How does an antibody grip a helical surface where charged side chains lie among small and hydrophobic ones? Covering nonpolar surface is generally favorable, but stripping water from a charge is costly unless a suitable partner takes its place. That is the problem posed by our target, a phosphodiesterase from the Telluria group, or possibly one domain of it.

The target sequence is: MRLSLHCVGGFTGPAGAQTRDVDVDSLPAAKGTRVRGLVQALDLAQLPPTLLKPRPQSWDFTYTLTIDDGTPRQVRFHLDAAPPALRELVEFIERT

The starting antibody Fv is: VH: QVQLVQSGAEVKKPGASVKVSCKAFGYTFTRHYTHWVRQAPGQGLEWVGWIFPFNGETNYAQKFQGRVTMTRDTSISTAYMELSRLRSDDTAVYYCARDRVVGLDLDIWGQGTMVTVSS VL: DIQMTQSPSSVSASVGDRVTIACRASESVGDDVNWYQQRPGKAPQLLIYAASDLHSGVPSRFSGSGSGTDFTLTINSLQPEDFATYYCQQYFSLSFTFGGGTKLEIK

Co-folded model of the target and the binder:
């Protein structure tokens, strides 16, 4: 399973875009188990493909999370409009 | 208020089983791992295992494999730990604790359940 | 299982003192170490996670450091409420393990 978190926005725009990739199978076992648990609890099939604020601010980051376990799935979102499990995944990826 | 409330003290004979409950309040029970940690009188902390209430997946310390069963009831936000074939050295306070998944840390603990095993 | 060895097993200190508690892992655990405080008769409480990050509400006199196999918890300017037992714990492996504990006593 691979996670890809693409982040664009704030004052830097596209030039400041960042991507973080995590190979879940290469993580320490406890961390890998937690990530798989969060992905299971986050059912992307039941979420809208976008979760955006109705009035974004100029400093808001736009995130795209791609989860690839053989069939890529993704969601594009602002962090403040994301459900808790998605915010936890972002925080986890950014710490790795 | 986020808290974990455990069942009351138990006294058991060797060879019996005990089942301790841990009820969660103030958070989404299915989004956090629930751990069990024990402490024998005057001794240190010993990890027993965890359960993920969303899907019921468990992981046990090797020492307890084959004697411990962790379950949950998501409708009442309650985790259970059952320990079988009790011995006198299973006498301990048994804690449940919430895993703060991002930090992989135990940030909220139950009050503990004293289990005494004596002949 | 990864063994976590704490030292010292106990320490006597006075209010206002600085105390350092060590924890050593039997193999590298990265920064995957938590520290807990347990006051007599109470459940443990989280102090430090990820080796050095303070848990919400923990006073700044507590700090953690280290990576790999060697970790320390430091308490600056001890307060009366800091007299407790302290545990390190690794979460690098699926089988979590605690250190043996360090009892901090009033001198």
């Amino acid at each position: 399973m691979r996670l890809s978190l693409h982040c664009v926005g704030g004052f830097t725009g596209p030039a400041g875009a960042q991507t973080r990739d995590v190979d879940v199978d290469s993580l320490p076992a406890a961390k890998g188990t937690r990530v798989r648990g969060l992905v299971q609890a986050l059912d992307l099939a039941q979420l809208p493909p976008t979760l955006l604020k109705p009035r974004p601010q100029s400093w808001d980051f736009t995130y795209t999370l791609t989860i690839d376990d053989g069939t890529p799935r993704q969601v594009r979102f602002h962090l403040d409009a994301a459900p808790p499990a998605l915010r936890e995944l972002v925080e986890f990826i950014e710490r790795t | 208020q986020v808290q974990l409330v455990q069942s009351g003290a138990e006294v058991k004979k060797p060879g019996a089983s005990v089942k301790v409950s841990c009820k969660a309040f103030g958070y989404t029970f299915t989004r956090h791992y629930t751990h069990w940690v024990r402490q024998a009188p005057g001794q240190g902390l010993e990890w027993v295992g965890w359960i993920f209430p969303f899907n019921g997946e468990t992981n046990y310390a090797q020492k307890f494999q084959g004697r411990v069963t962790m379950t949950r009831d998501t409708s009442i936000s309650t985790a259970y730990m059952e320990l079988s074939r009790l011995r006198s050295d299973d006498t301990a306070v048994y804690y449940c604790a919430r895993d703060r998944v991002v930090g992989l840390d135990l940030d909220i603990w139950g009050q503990g359940t004293m289990v005494t095993v004596s002949s | 299982d990864i063994q976590m060895t704490q030292s010292p097993s106990s320490v006597s200190a006075s209010v206002g003192d600085r105390v350092t508690i060590a924890c050593r892992a039997s193999e590298s655990v990265g920064d995957d170490v938590n520290w807990y405080q347990q006051r007599p008769g109470k459940a443990p409480q989280l102090l430090i996670y990820a080796a050095s990050d303070l848990h919400s509400g923990v006073p700044s006199r507590f700090s953690g450091s280290g990576s790999g196999t060697d970790f320390t918890l430091t308490i600056n300017s001890l307060q009366p409420e800091d007299f407790a037992t302290y545990y390190c714990q690794q979460y690098f492996s699926l089988s979590f393990t605690f250190g043996g504990g360090t009892k901090l006593e009033i001198k």

Every structure and change in binding described here is predicted, not measured. Binder residues carry VH or VL and are numbered sequentially along each chain, while unprefixed residues belong to the target. Each variant is built on and compared with the template, meaning the best design so far.

The starting design has no reliably placed pose, so we cannot say what VL Phe96 in CDR-L3 touches. Would the VL F96Y variant be preferred for engaging the target? No, the template is predicted to bind better. The added hydroxyl may be costly to bury, though no dependable contacts confirm this.

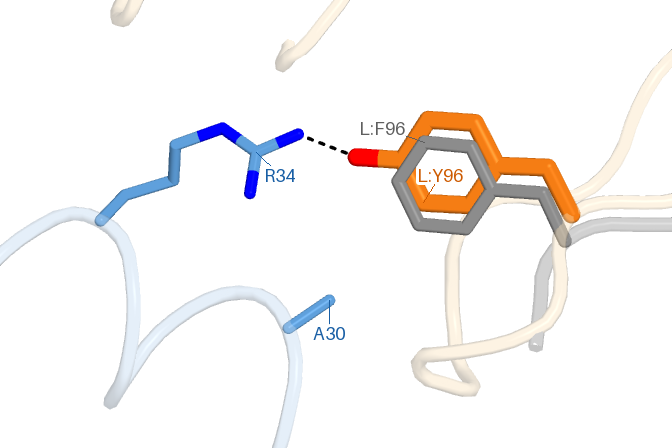
VL F96Y is shown with the old side chain in gray, the new one in orange, and target Ala30 and Arg34 in blue. Throughout, dashed lines are the polar contacts of just the one model drawn; a bond that most other predictions lack is treated as absent in the text.

VH Y33A trims a CDR-H1 tyrosine, whose partners are also unknown, to a methyl group. Has binding improved over the template? No, predicted binding has declined. The ring may supply contact surface or support neighboring loops.

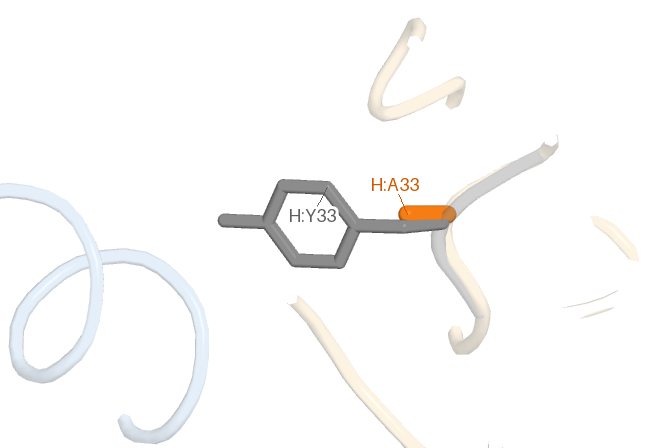
VH Y33A is shown with the old binder laid onto the new pose and no target residue close enough to draw.

VH Val102 in CDR-H3 and VL Phe92 in CDR-L3 are hydrophobic residues with no assignable contacts. What happens if we go with VH V102R and VL F92I together? Modelled binding gets weaker. One replacement adds a charge and the other removes a ring, and their effects cannot be separated.

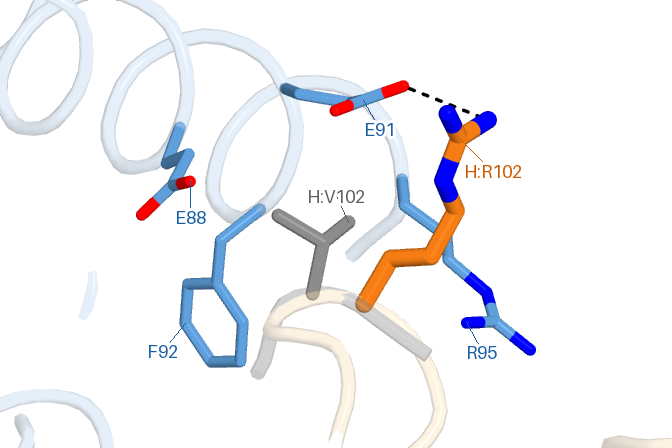
VH V102R is shown with target Glu88, Glu91, Phe92 and Arg95.

VL D32Y exchanges a CDR-L1 carboxylate of uncertain role for an aromatic ring. Would this count as an affinity-maturing change? No, it is expected to erode affinity. Either the lost charge or the extra bulk could be responsible, since neither pose is trustworthy.

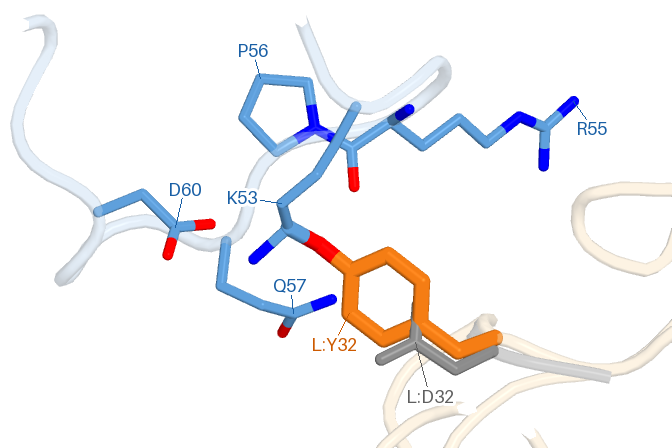
VL D32Y is shown with target Lys53, Arg55, Pro56, Gln57 and Asp60, the old binder laid onto the new pose.

VH Trp50 lies in CDR-H2, its contacts unresolved. Does the VH W50L variant still hold onto the target as well as before? No, it is predicted to hold on less well. Leucine is also nonpolar, which suggests that the size or flat shape of tryptophan matters.

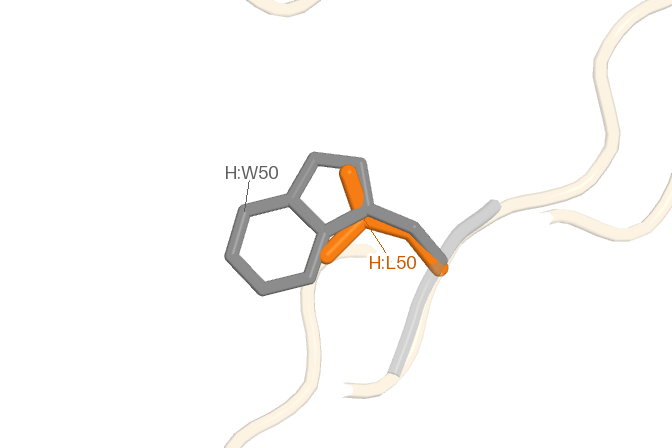
VH W50L is shown with the old binder laid onto the new pose and no target residue within drawing range.

VH Leu104 in CDR-H3 likewise has no established partners. If VH L104Y were made, would binding suffer? Yes, computed binding would suffer. A branched aliphatic side chain may fit better than a longer ring with a polar tip, but the pose remains too uncertain to tell.

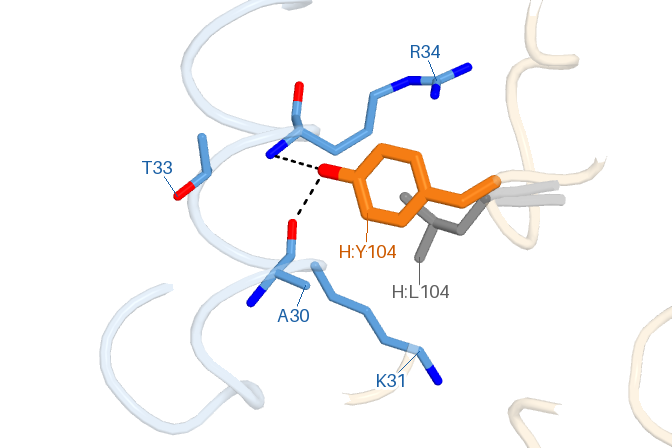
VH L104Y is shown with target Ala30, Lys31, Thr33 and Arg34.

VH F54Q puts a flexible amide in place of a CDR-H2 ring whose contacts are undetermined. Would this variant be preferred over the template? No, the template is predicted to bind better. Lost nonpolar packing is a plausible cause, although there is no settled pose to check.

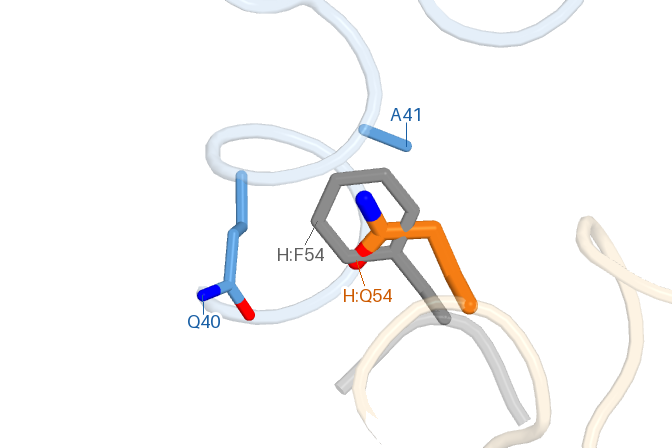
VH F54Q is shown with target Gln40 and Ala41.

VH F52Y adds a hydroxyl to another CDR-H2 phenylalanine with unknown partners. Compared with the template, has binding improved? Yes, predicted binding has improved, and this variant becomes the template. The complex now has a credible pose, in which VH Tyr52 rests against Gly37 and hydrogen bonds to its backbone. Glycine leaves the helix backbone exposed, probably letting the ring come close and the hydroxyl find a partner.

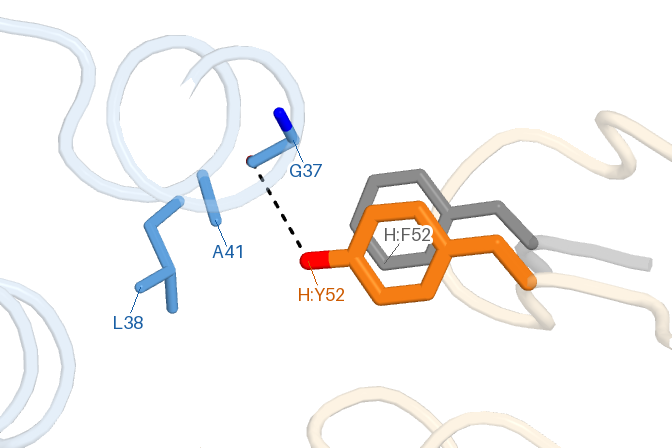
VH F52Y is shown with target Gly37, Leu38 and Ala41.

VH Gly103 in CDR-H3 only grazes Arg95. What happens to binding with VH G103T? It improves in the prediction, and the replacement is carried forward. Threonine also just brushes Arg95, while elsewhere VL Asp53 gains a salt bridge to that arginine and VH Val101 loses its packing against Glu88. Direct contact explains little here, so perhaps replacing a flexible glycine steadies the loop.

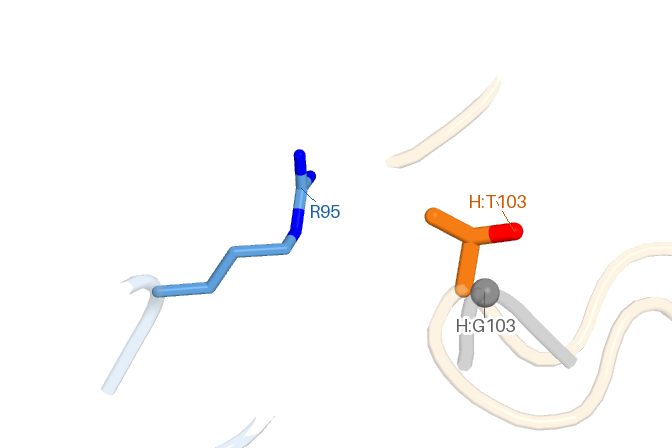
VH G103T is shown with target Arg95.

VH Asp99 in CDR-H3 forms a salt bridge with Arg34. Would VH D99W mature affinity? No, it severely erodes predicted affinity, and the binder can no longer be placed reliably. A bulky neutral ring cannot balance the arginine's charge, and it may crowd the site as well.

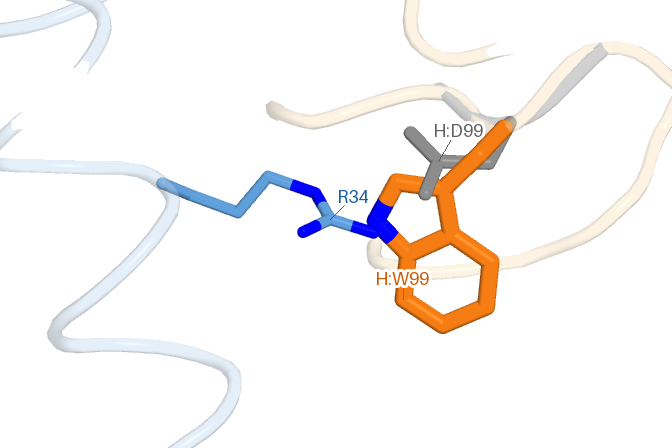
VH D99W is shown with target Arg34, the variant laid onto the earlier design's pose.

VH Thr103 makes only glancing contact with Arg95. Does the VH T103Q variant hold on as well as before? Yes, about as well in the model, and the template keeps threonine. Glutamine skims Glu91, and the salt bridge between VL Asp53 and Arg95 disappears at no evident cost. That bridge therefore seems dispensable, and what threonine and glutamine share may simply be a less flexible backbone than glycine's.

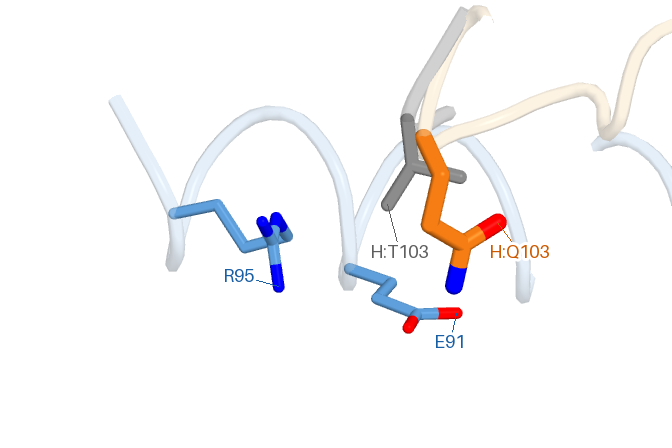
VH T103Q is shown with target Glu91 and Arg95.

VH Asp99 pairs with Arg34, and VL Phe92 lies against Pro28, in a target loop. If VH D99E and VL F92W were made together, would binding suffer? No, predicted binding would improve greatly, and both replacements enter the template. VH Glu99 keeps the salt bridge with a side chain one carbon longer. VL Trp92 still covers Pro28, and its backbone now hydrogen bonds to the backbones of Ala29 and Ala30. Meanwhile, VH Val101 trades its packing against Arg34 and Leu38 for Glu88, and VL Asp53 loses its bridge to Arg95. The longer acid may reach Arg34 more comfortably, and the larger ring may seat CDR-L3 at the start of the helix, but neither can be credited alone.

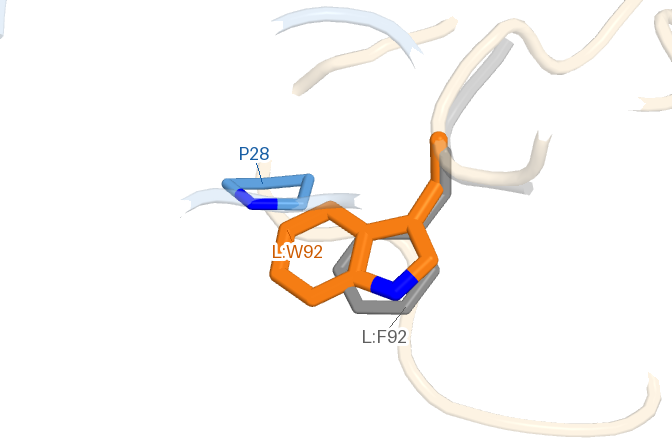
VL F92W is shown with target Pro28.

VH Trp50 leans on Thr33, while VH Glu99 pairs with Arg34. Would a variant with VH W50Q and VH E99Q be preferred? No, the template is predicted to bind far better. VH Gln50 scarcely reaches Thr33, and VH Gln99 has no lasting target contact. VH Leu104 and VL Phe96 both lose their packing against Ala30. New backbone hydrogen bonds link VH Arg31 and VH Val101 to Arg34, and VH Tyr33 meets Thr33, but these do not compensate. Glutamine has roughly glutamate's shape without its charge, so the lost salt bridge is a likely cause, though the lost ring may contribute too.

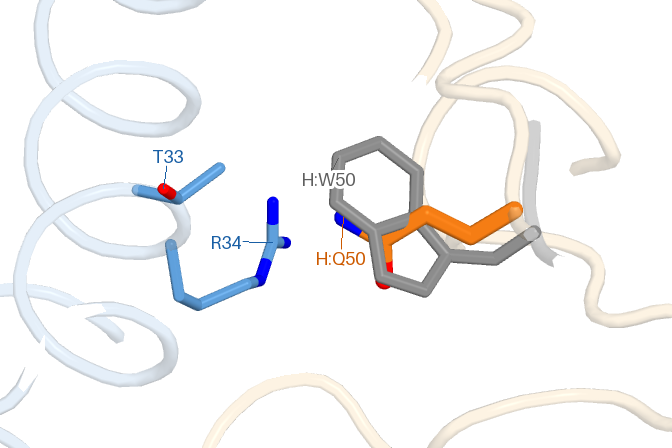
VH W50Q is shown with target Thr33 and Arg34.

In CDR-H3, VH Val101 sits against Glu88, and VH Val102 nestles among Glu88, Glu91 and the target's Phe92. Does the version with VH V101A and VH V102R have improved binding? No, computed binding has declined sharply. The alanine hardly reaches Glu88. The arginine lies along Glu91 and forms a salt bridge with it, but lacks valine's other two contacts. Although the two effects are entangled, this acidic patch seems to reward close nonpolar packing more than an added charge pair.

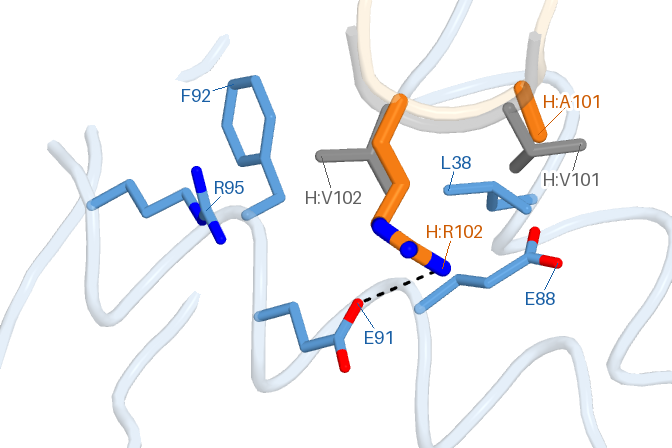
VH V101A and VH V102R are shown with target Leu38, Glu88, Glu91, Phe92 and Arg95.

VH Leu104 is tucked among the target's Ala30, Lys31, Arg34 and Phe92. What happens if we go with VH L104R? Predicted binding gets much weaker, and no dependable pose remains. A positive charge beside Lys31 and Arg34 is probably repelled. Tyrosine also fares worse here in the starting design, suggesting a pocket suited to a compact nonpolar side chain.

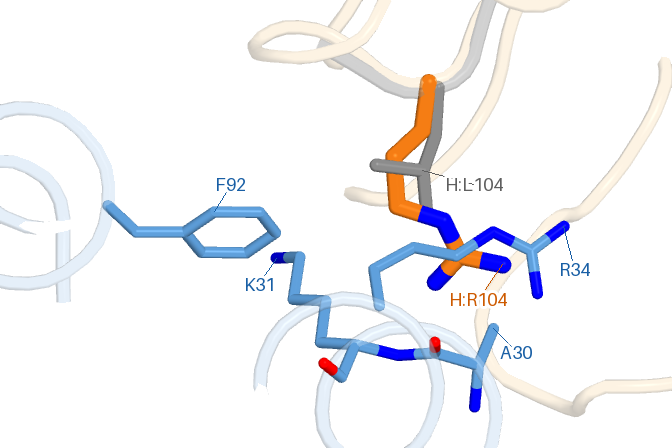
VH L104R is shown with target Ala30, Lys31, Arg34 and Phe92, the variant laid onto the earlier design's pose.

The best design overall carries VH F52Y, VH D99E, VH G103T and VL F92W. It is predicted to bind far better than the start, with a confidently modelled interface.

Its sequence is: VH: QVQLVQSGAEVKKPGASVKVSCKAFGYTFTRHYTHWVRQAPGQGLEWVGWIYPFNGETNYAQKFQGRVTMTRDTSISTAYMELSRLRSDDTAVYYCARERVVTLDLDIWGQGTMVTVSS VL: DIQMTQSPSSVSASVGDRVTIACRASESVGDDVNWYQQRPGKAPQLLIYAASDLHSGVPSRFSGSGSGTDFTLTINSLQPEDFATYYCQQYWSLSFTFGGGTKLEIK

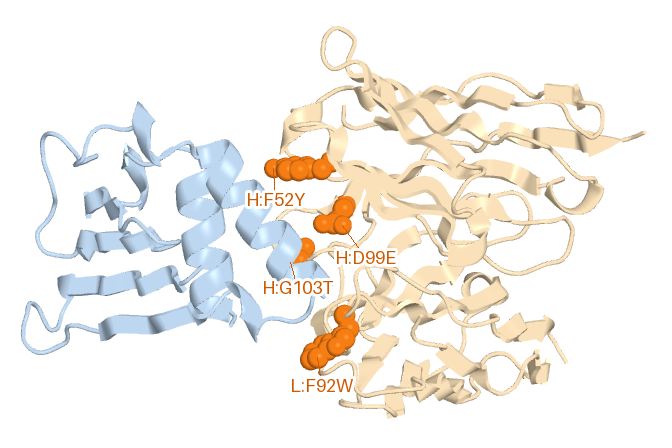
The whole final complex is shown with the target in pale blue, the binder in pale orange, and side chains that differ from the start as orange spheres.

So what does this target want from a binder? In CDR-H3, the predictions favor an acid at VH 99 to pair with Arg34, beside a leucine at VH 104. They favor valines at VH 101 and VH 102, which together cover the target's Glu88, Glu91 and Phe92. At VH 103, threonine is preferred to glycine, and glutamine serves about equally well.

Around this center, they favor aromatic side chains: VH Tyr52 on Gly37, VH Trp50 on Thr33, VH Tyr33 on Arg34, VH Phe54 on Gln40 and Ala41, and VL Phe96 on Ala30. VL Trp92 on Pro28 is favored in combination with VH Glu99. VL Asp32 is worth keeping opposite Lys31, while the polar links from VH Arg31 to Glu88 and from VH Asn55 to Gln40 remain untested.

The predictions argue against removing the charge at VH 99, putting arginine into the nonpolar positions of CDR-H3, and stripping away the aromatic rings. Even a hydroxyl needs the proper setting: it helps at VH 52, beside exposed target backbone, but hurts at VL 96.